# Fitting a helical minibinder to 5-formyltetrahydrofolate cyclo-ligase

How does a small protein grip a surface where oily side chains lie among charged ones? Covering nonpolar groups is usually favorable, but covering a charge takes away its water, a cost that must be repaid. This site on 5-formyltetrahydrofolate cyclo-ligase from Eubacteriales poses that problem to a helical binder of 64 residues.

Target sequence, possibly one domain of the enzyme: MDSAKAALRRVMKARIAALDAAYDKAAGEGIVRRLTAHPAWAAADSVFCYVGRRGEIDTRPLLRAALEEGKTLAVPLCMGPGMMQARAVRSLEELAPAGPYGIPEPPAGAPEVPPQRLALCVLPCLAAAPDGTRLGYGGGYYDRFLPLACNAVKIALCRAVLLEPVLPRECHDVRADFVLTEGALYACKGGG

Starting binder: MSPLERAIAAVSQMIKEGHYKLTRHNNGDDTPEDAGNYLSAEQIIALGEKRRRLHEELEREAAQ

Structure prediction before any mutation:
Amino acid sequence: MDSAKAALRRVMKARIAALDAAYDKAAGEGIVRRLTAHPAWAAADSVFCYVGRRGEIDTRPLLRAALEEGKTLAVPLCMGPGMMQARAVRSLEELAPAGPYGIPEPPAGAPEVPPQRLALCVLPCLAAAPDGTRLGYGGGYYDRFLPLACNAVKIALCRAVLLEPVLPRECHDVRADFVLTEGALYACKGGG
Amino acid sequence: MSPLERAIAAVSQMIKEGHYKLTRHNNGDDTPEDAGNYLSAEQIIALGEKRRRLHEELEREAAQ
Repeated sequence: MDSAKAALRRVMKARIAALDAAYDKAAGEGIVRRLTAHPAWAAADSVFCYVGRRGEIDTRPLLRAALEEGKTLAVPLCMGPGMMQARAVRSLEELAPAGPYGIPEPPAGAPEVPPQRLALCVLPCLAAAPDGTRLGYGGGYYDRFLPLACNAVKIALCRAVLLEPVLPRECHDVRADFVLTEGALYACKGGG
Repeated sequence: MSPLERAIAAVSQMIKEGHYKLTRHNNGDDTPEDAGNYLSAEQIIALGEKRRRLHEELEREAAQ
């Protein structure tokens, strides 16, 4: 299973690198538009959302929307291998590149948002399936974090061309509650 | 789990189930058991507000 996932990650990274730039931009904008129009967004007074890096959906408009609407915006802070915390930010200007991957992160002093306080978690992936299975980057960060965010709706963002009908899933892999593409929203209940 | 923590969990489950059923309804995927038994978007948003108030109460209790 782990080697099958590693091979699939390499395939998906290559497909992402080959995406048409106009499609990639339009798909990311469509996903952000659909999410901010969704009742799960409106119902959430707090949002945990990754900061999109090269090859990912540009989440900055989503982060700005959360702040403009007065929601608590939490972003990931890496605390070690496979470990992250949700840290509150008041503006995107607080984010700076950090760690070996150069991912924008909040300052170390940013206050922690307890995971059970989060209403909505927005998840990255290399690929997703309509059943809520996600193929991540292999560090286990979300699979360790998401059980702590026990009260949150969990929505994975995935460009439609990166959807797979079936993805390998291990017993410890946490499914998303929904998978959102620029074209559709998939409800993923029952899988656990 | 305290009574407030149980209430928050219950409301959170109602919100998740509400979004699930509403999404299936909007996608045309309803089962006969689901038909007419879903919450509106407005009702789900109101549950989100209730959850927020319960969290504020829990934080107030923790600060005492």

Every structure here, and the effect of every replacement, is computed rather than measured. Each mutant is compared with its parent, the best design so far.

## The contact face of helix 1

Problem: Binder Lys16 rests against target Ala152, hydrogen bonds to the backbone of Cys150 and Ala152, and lies near the target's Lys154. Is binding predicted to be lost with K16L?

Solution: No, a gain is predicted, and K16L joins the parent. Leu16 gives up those hydrogen bonds and leans on target Asp177. Binder Tyr20 now hydrogen bonds to Asp177 and touches both it and target Phe178. Removing a positive charge near Lys154 may relieve repulsion and let the helix settle better.

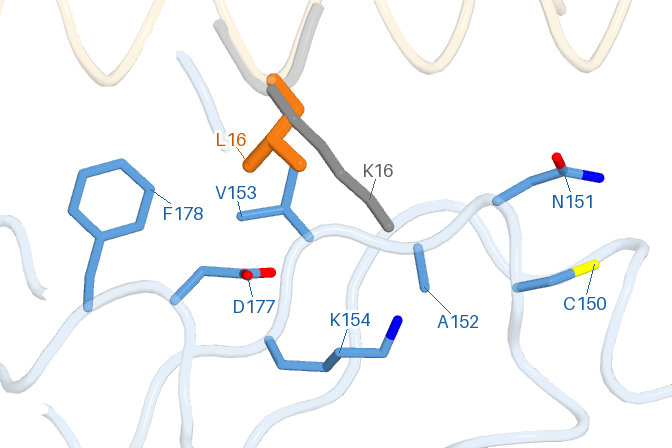
K16L near target Cys150, Ala152, Lys154 and Asp177, with the old side chain gray, the new one orange and target residues blue. Only one of the repeated predictions is pictured each time, with dashes for its possible hydrogen bonds; some don't hold up in repeat predictions, and the text doesn't count them.

Problem: Binder Ser12, a turn earlier, touches target Asn151. Is the S12L mutant expected to keep, gain or lose binding?

Solution: It is expected to lose a great deal, so Ser12 stays. The mutant has no reliable placement on the target from which to read contacts. Leucine may be too bulky or too oily for a spot beside a polar amide.

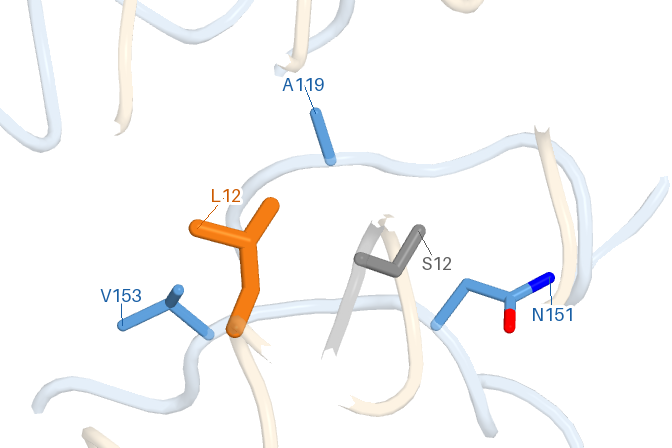
S12L laid onto the parent's pose, with target Ala119, Asn151 and Val153.

Problem: Binder Tyr20 hydrogen bonds to target Asp177 and also lies against Phe178, Ala187 and Lys189. Is it correct to say that Y20Q outperforms the parent in predicted binding?

Solution: Incorrect; it falls far short in the prediction, and no convincing complex emerges. Glutamine can form hydrogen bonds, but probably cannot replace the broad packing surface of the ring.

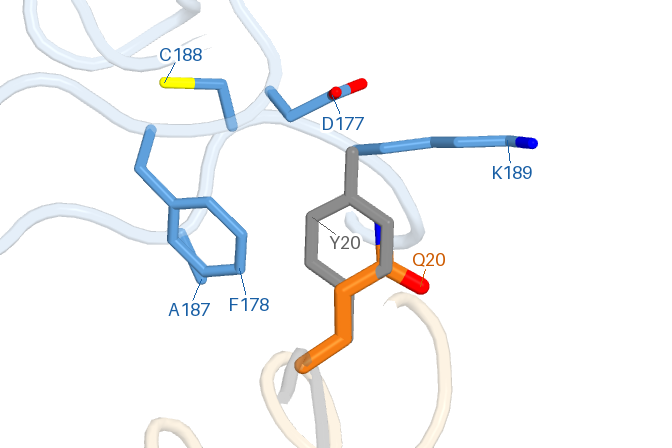
Y20Q superimposed on the parent's pose, with target Asp177, Phe178, Ala187 and Lys189.

## Around target Asp177 and Arg117

Problem: Binder Leu16 touches target Asp177, while Glu59 on helix 2 forms a salt bridge with target Arg117. In your view, is L16R with E59W a gain or a loss for predicted binding?

Solution: Seemingly a large loss, as computed, with no dependable binding position. Arginine restores a positive charge at position 16, and tryptophan cannot form the salt bridge. Either replacement, or both, could be responsible.

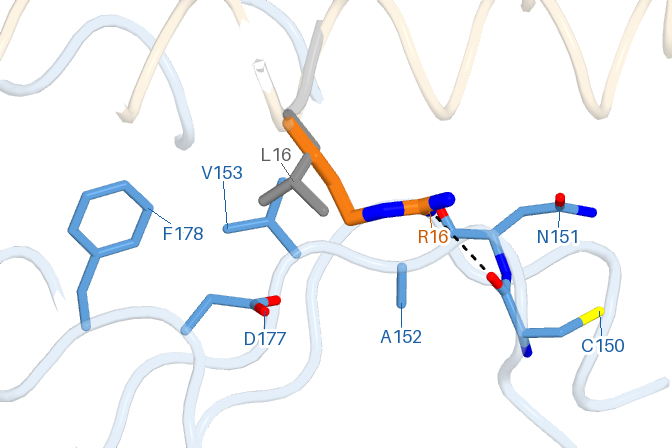
The L16R replacement, with target Cys150, Ala152, Val153 and Asp177.

Problem: Binder His55 also lies against target Arg117. Is H55Q predicted to bind less well than the parent?

Solution: Yes, much weaker binding is predicted, and the mutant's placement is uncertain. A flat ring can lie along an arginine side chain, and flexible glutamine may offer a poorer surface.

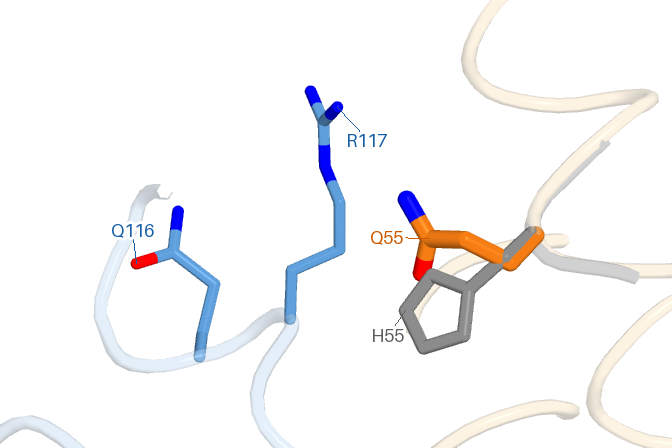
H55Q overlaid on the parent's pose, beside target Gln116 and Arg117.

## The nonpolar patch at target Pro39 and Phe178

Problem: Binder His19 touches target Pro39, Ala40 and Phe178, and binder Ala41 reaches Pro39 from helix 2. What is your call on H19Y with A41V: keep, cut or indifferent?

Solution: Cut; predicted binding worsens. Tyr19 retains the old partners, adds target His38 and Val153, and hydrogen bonds to the backbone of Pro39 and Ala40. Val41 still touches Pro39. These contacts do not explain the loss, though enlarging two side chains around the same proline might crowd it.

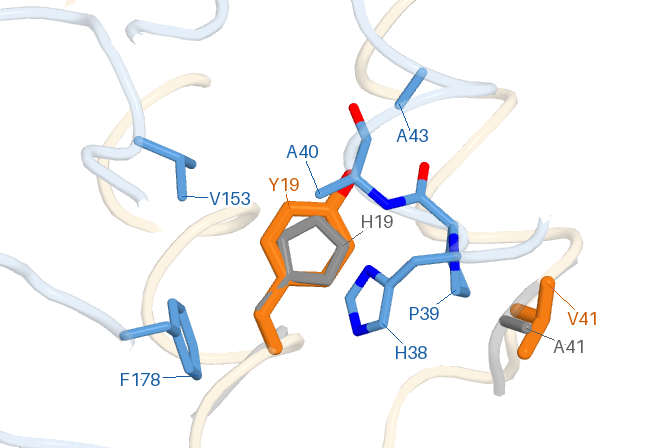
H19Y and A41V, with target His38, Pro39, Ala40, Val153 and Phe178.

Problem: Binder Tyr20 spans target Asp177, Phe178, Ala187 and Lys189. Is modelled binding lost with Y20L?

Solution: Yes, modelled binding declines sharply. Leu20 still meets Phe178 and Ala187, but loses Lys189 and Asp177, hydrogen bond included. Taken with the glutamine result, this suggests that the position needs both tyrosine's ring and its polar tip.

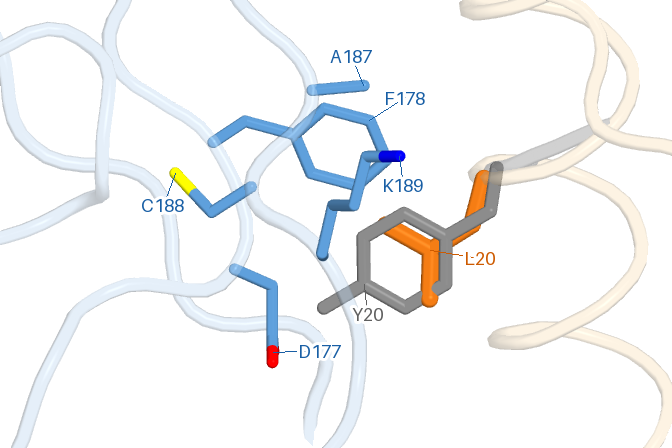
Y20L, with target Asp177, Phe178, Ala187 and Lys189.

## Target Asn151 and the stretch from Ala42 to Asp45

Problem: Binder Ala9 on helix 1 only grazes target Asn151, and Arg52 on helix 2 rests against target Asp45. Should we expect A9L with R52H to keep, gain or lose binding?

Solution: Expect a heavy loss, with no trustworthy arrangement of the two proteins. Histidine is shorter than arginine and mostly neutral, so it may suit the aspartate less well. The added bulk at position 9 could equally be at fault.

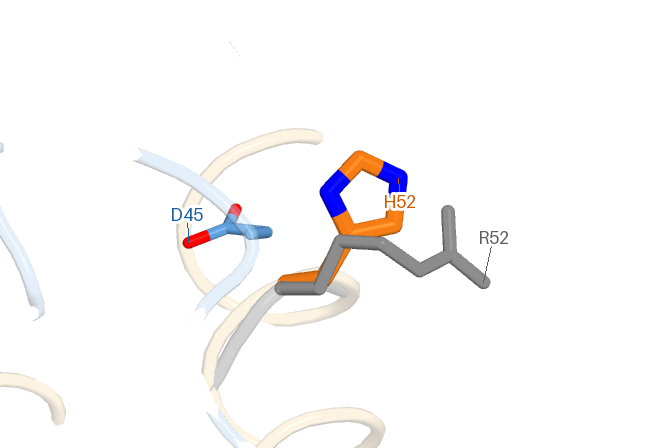
The R52H replacement laid onto the parent's pose, beside target Asp45.

Problem: Binder Ile45 on helix 2 sits against target Ala42. Is it correct that I45R is predicted to outperform the parent?

Solution: Incorrect; it is predicted to do far worse, and it finds no clear seat on the target. Alanine's methyl group offers nothing to a charge, so a long, charged arginine is probably a poor partner.

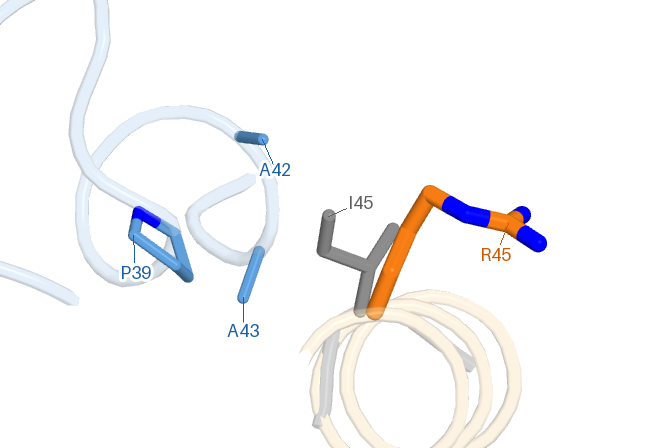
I45R superimposed on the parent's pose, with target Pro39, Ala42 and Ala43.

## Packing along both helices

Problem: Binder Thr23 on helix 1 touches the target's strand residues Phe178, Leu185 and Ala187, while binder His55 touches target Arg117. Would you judge T23V with H55W a gain or a loss?

Solution: Seemingly a gain in predicted binding, and both replacements enter the parent. Val23 keeps the same neighbors, offering them a methyl in place of a hydroxyl. Trp55 covers target Gln116 as well as Arg117. A better nonpolar match and a broader ring are both plausible benefits, but neither is tested alone.

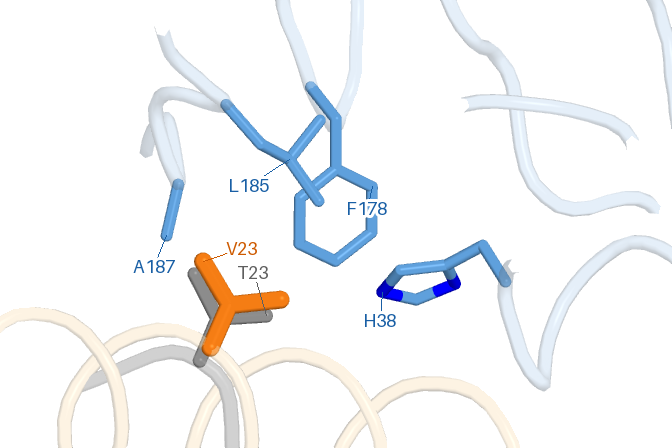
The T23V replacement, with target His38, Phe178, Leu185 and Ala187.

Problem: In this parent, binder Leu16 touches target Asp177, and binder Ile45 touches target Ala42 and Ala43. Is weaker binding expected from L16A with I45L?

Solution: Yes, far weaker binding is expected, and the modelled complex is too uncertain to interpret. Alanine may leave a gap at position 16, or leucine's different branching may fit poorly at position 45. Staying nonpolar is apparently not enough.

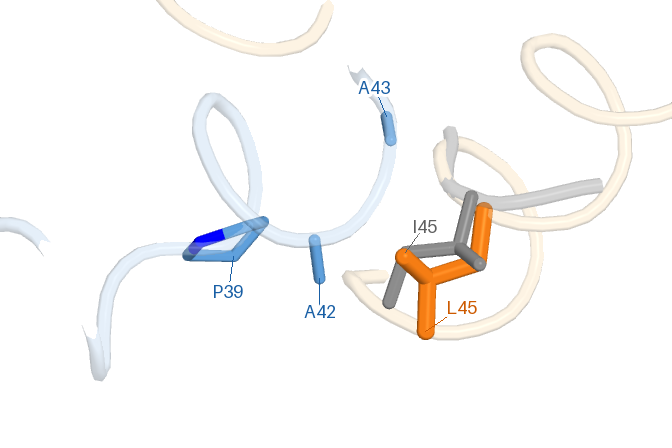
The I45L replacement, with target Pro39, Ala42 and Ala43.

Problem: Binder Tyr20 now hydrogen bonds to target Asp177 and the backbone of Cys188, while lying against Asp177, Phe178 and Ala187. Make a call on Y20Q in this parent: keep, cut or indifferent?

Solution: Cut; predicted binding worsens greatly, again without a reliable placement. Val23 and Trp55 do not appear to make up for the missing tyrosine.

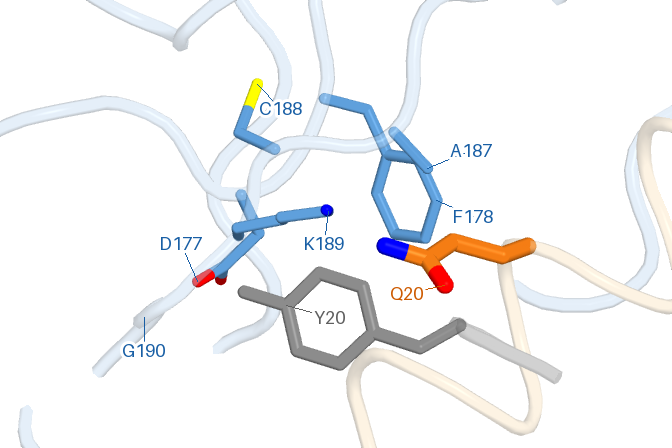
Y20Q, with target Asp177, Phe178, Ala187 and Cys188.

## Target Gln116 and Arg117

Problem: Binder Trp55 lies across target Gln116 and Arg117. Is binding expected to be lost with W55L?

Solution: Yes, a steep decline is expected. Leu55 keeps only Arg117. Binder Arg51 loses its hydrogen bond to the backbone of target Asn151, gaining one to the backbone of Arg117 and a salt bridge with target Asp45. Binder Leu16 picks up target Val153. These new contacts apparently cannot repay what is lost.

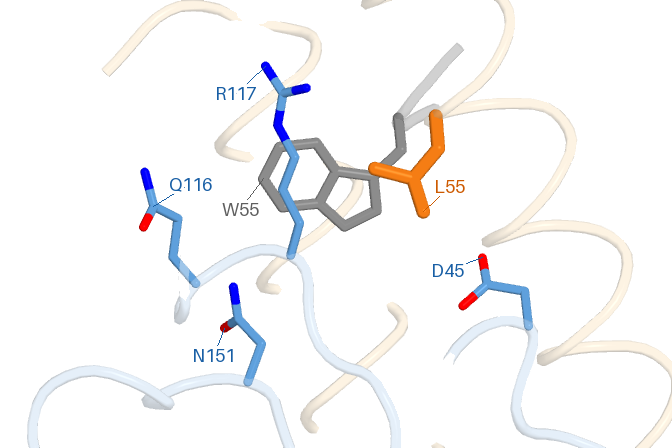
W55L, with target Asp45, Gln116, Arg117 and Asn151.

Problem: The parent retains Trp55 against target Gln116 and Arg117. Is W55T predicted to keep, gain or lose binding?

Solution: It is predicted to lose badly. Thr55 only brushes Arg117, and binder Arg51 again loses its bond to the target's Asn151 backbone. Glutamine, leucine and threonine all fare poorly here, which suggests that a flat ring matters more than polarity or oiliness.

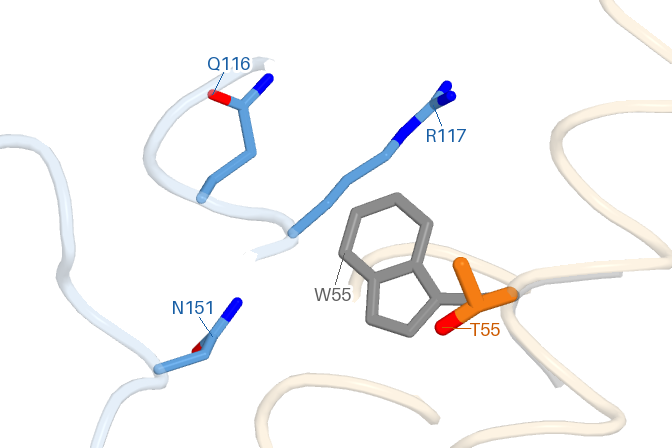
W55T, with target Gln116, Arg117 and Asn151.

## Between target Pro39 and Phe178

Problem: Binder His19 touches target Pro39, Ala40 and Phe178. Is it correct to say that H19A outperforms the parent in computed binding?

Solution: Correct; computed binding improves, and H19A is carried forward. Ala19 touches only Phe178. On helix 2, binder Ile44 gains contact with target Pro39, while Ile45 loses target Ala43. A small residue may let the helices settle more comfortably around the proline, which would also fit the loss seen with H19Y and A41V.

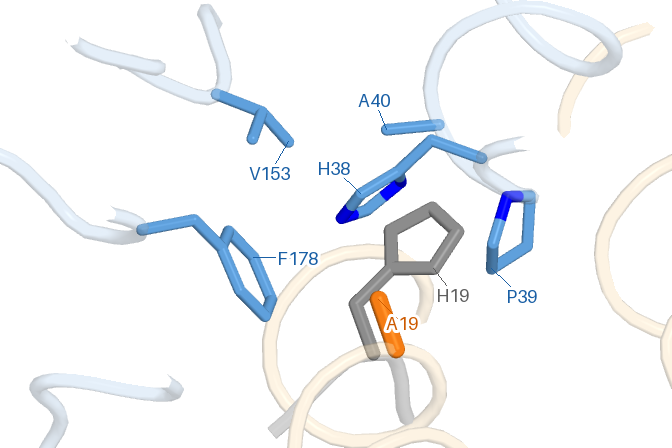
H19A, with target His38, Pro39, Ala40, Val153 and Phe178.

## The whole interface

The best design carries K16L, H19A, T23V and H55W, and is predicted to bind far better than the starting binder.

Its sequence: MSPLERAIAAVSQMILEGAYKLVRHNNGDDTPEDAGNYLSAEQIIALGEKRRRLWEELEREAAQ

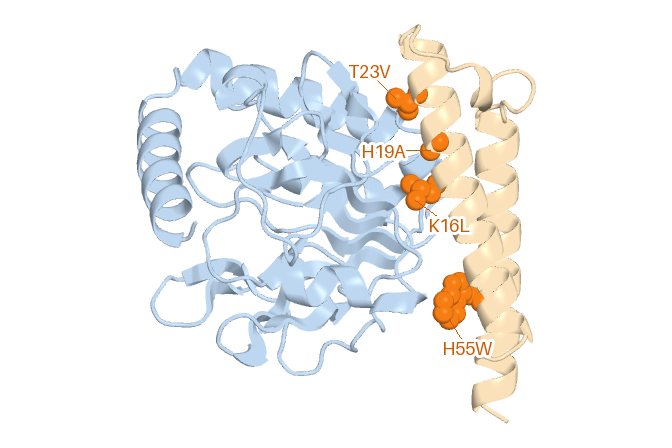
The final complex, with the target pale blue, the binder pale orange and the side chains changed by K16L, H19A, T23V and H55W as orange spheres.

On helix 1, the predictions favor Tyr20, which both covers the target's Phe178 and Ala187 and hydrogen bonds to Asp177. Around it they favor uncharged leucine at 16 and small side chains at 12 and 19. Valine at 23 suits the nonpolar strand surface, though its separate contribution is unknown. Binder Asn27 hydrogen bonds to the backbone of target Leu185, but is never varied.

On helix 2, they favor an aromatic ring at 55 against target Arg117, and isoleucine at 45 against target Ala42. The best design also keeps Arg52 beside target Asp45 and Glu59 paired with Arg117, although both are only replaced alongside another residue.

The predictions argue against positive charge at 16 or 45, added bulk at 12 or around target Pro39, and removing the ring at 20 or 55. They also warn against adding contacts for their own sake: at position 19, the favored side chain is the one that touches the least.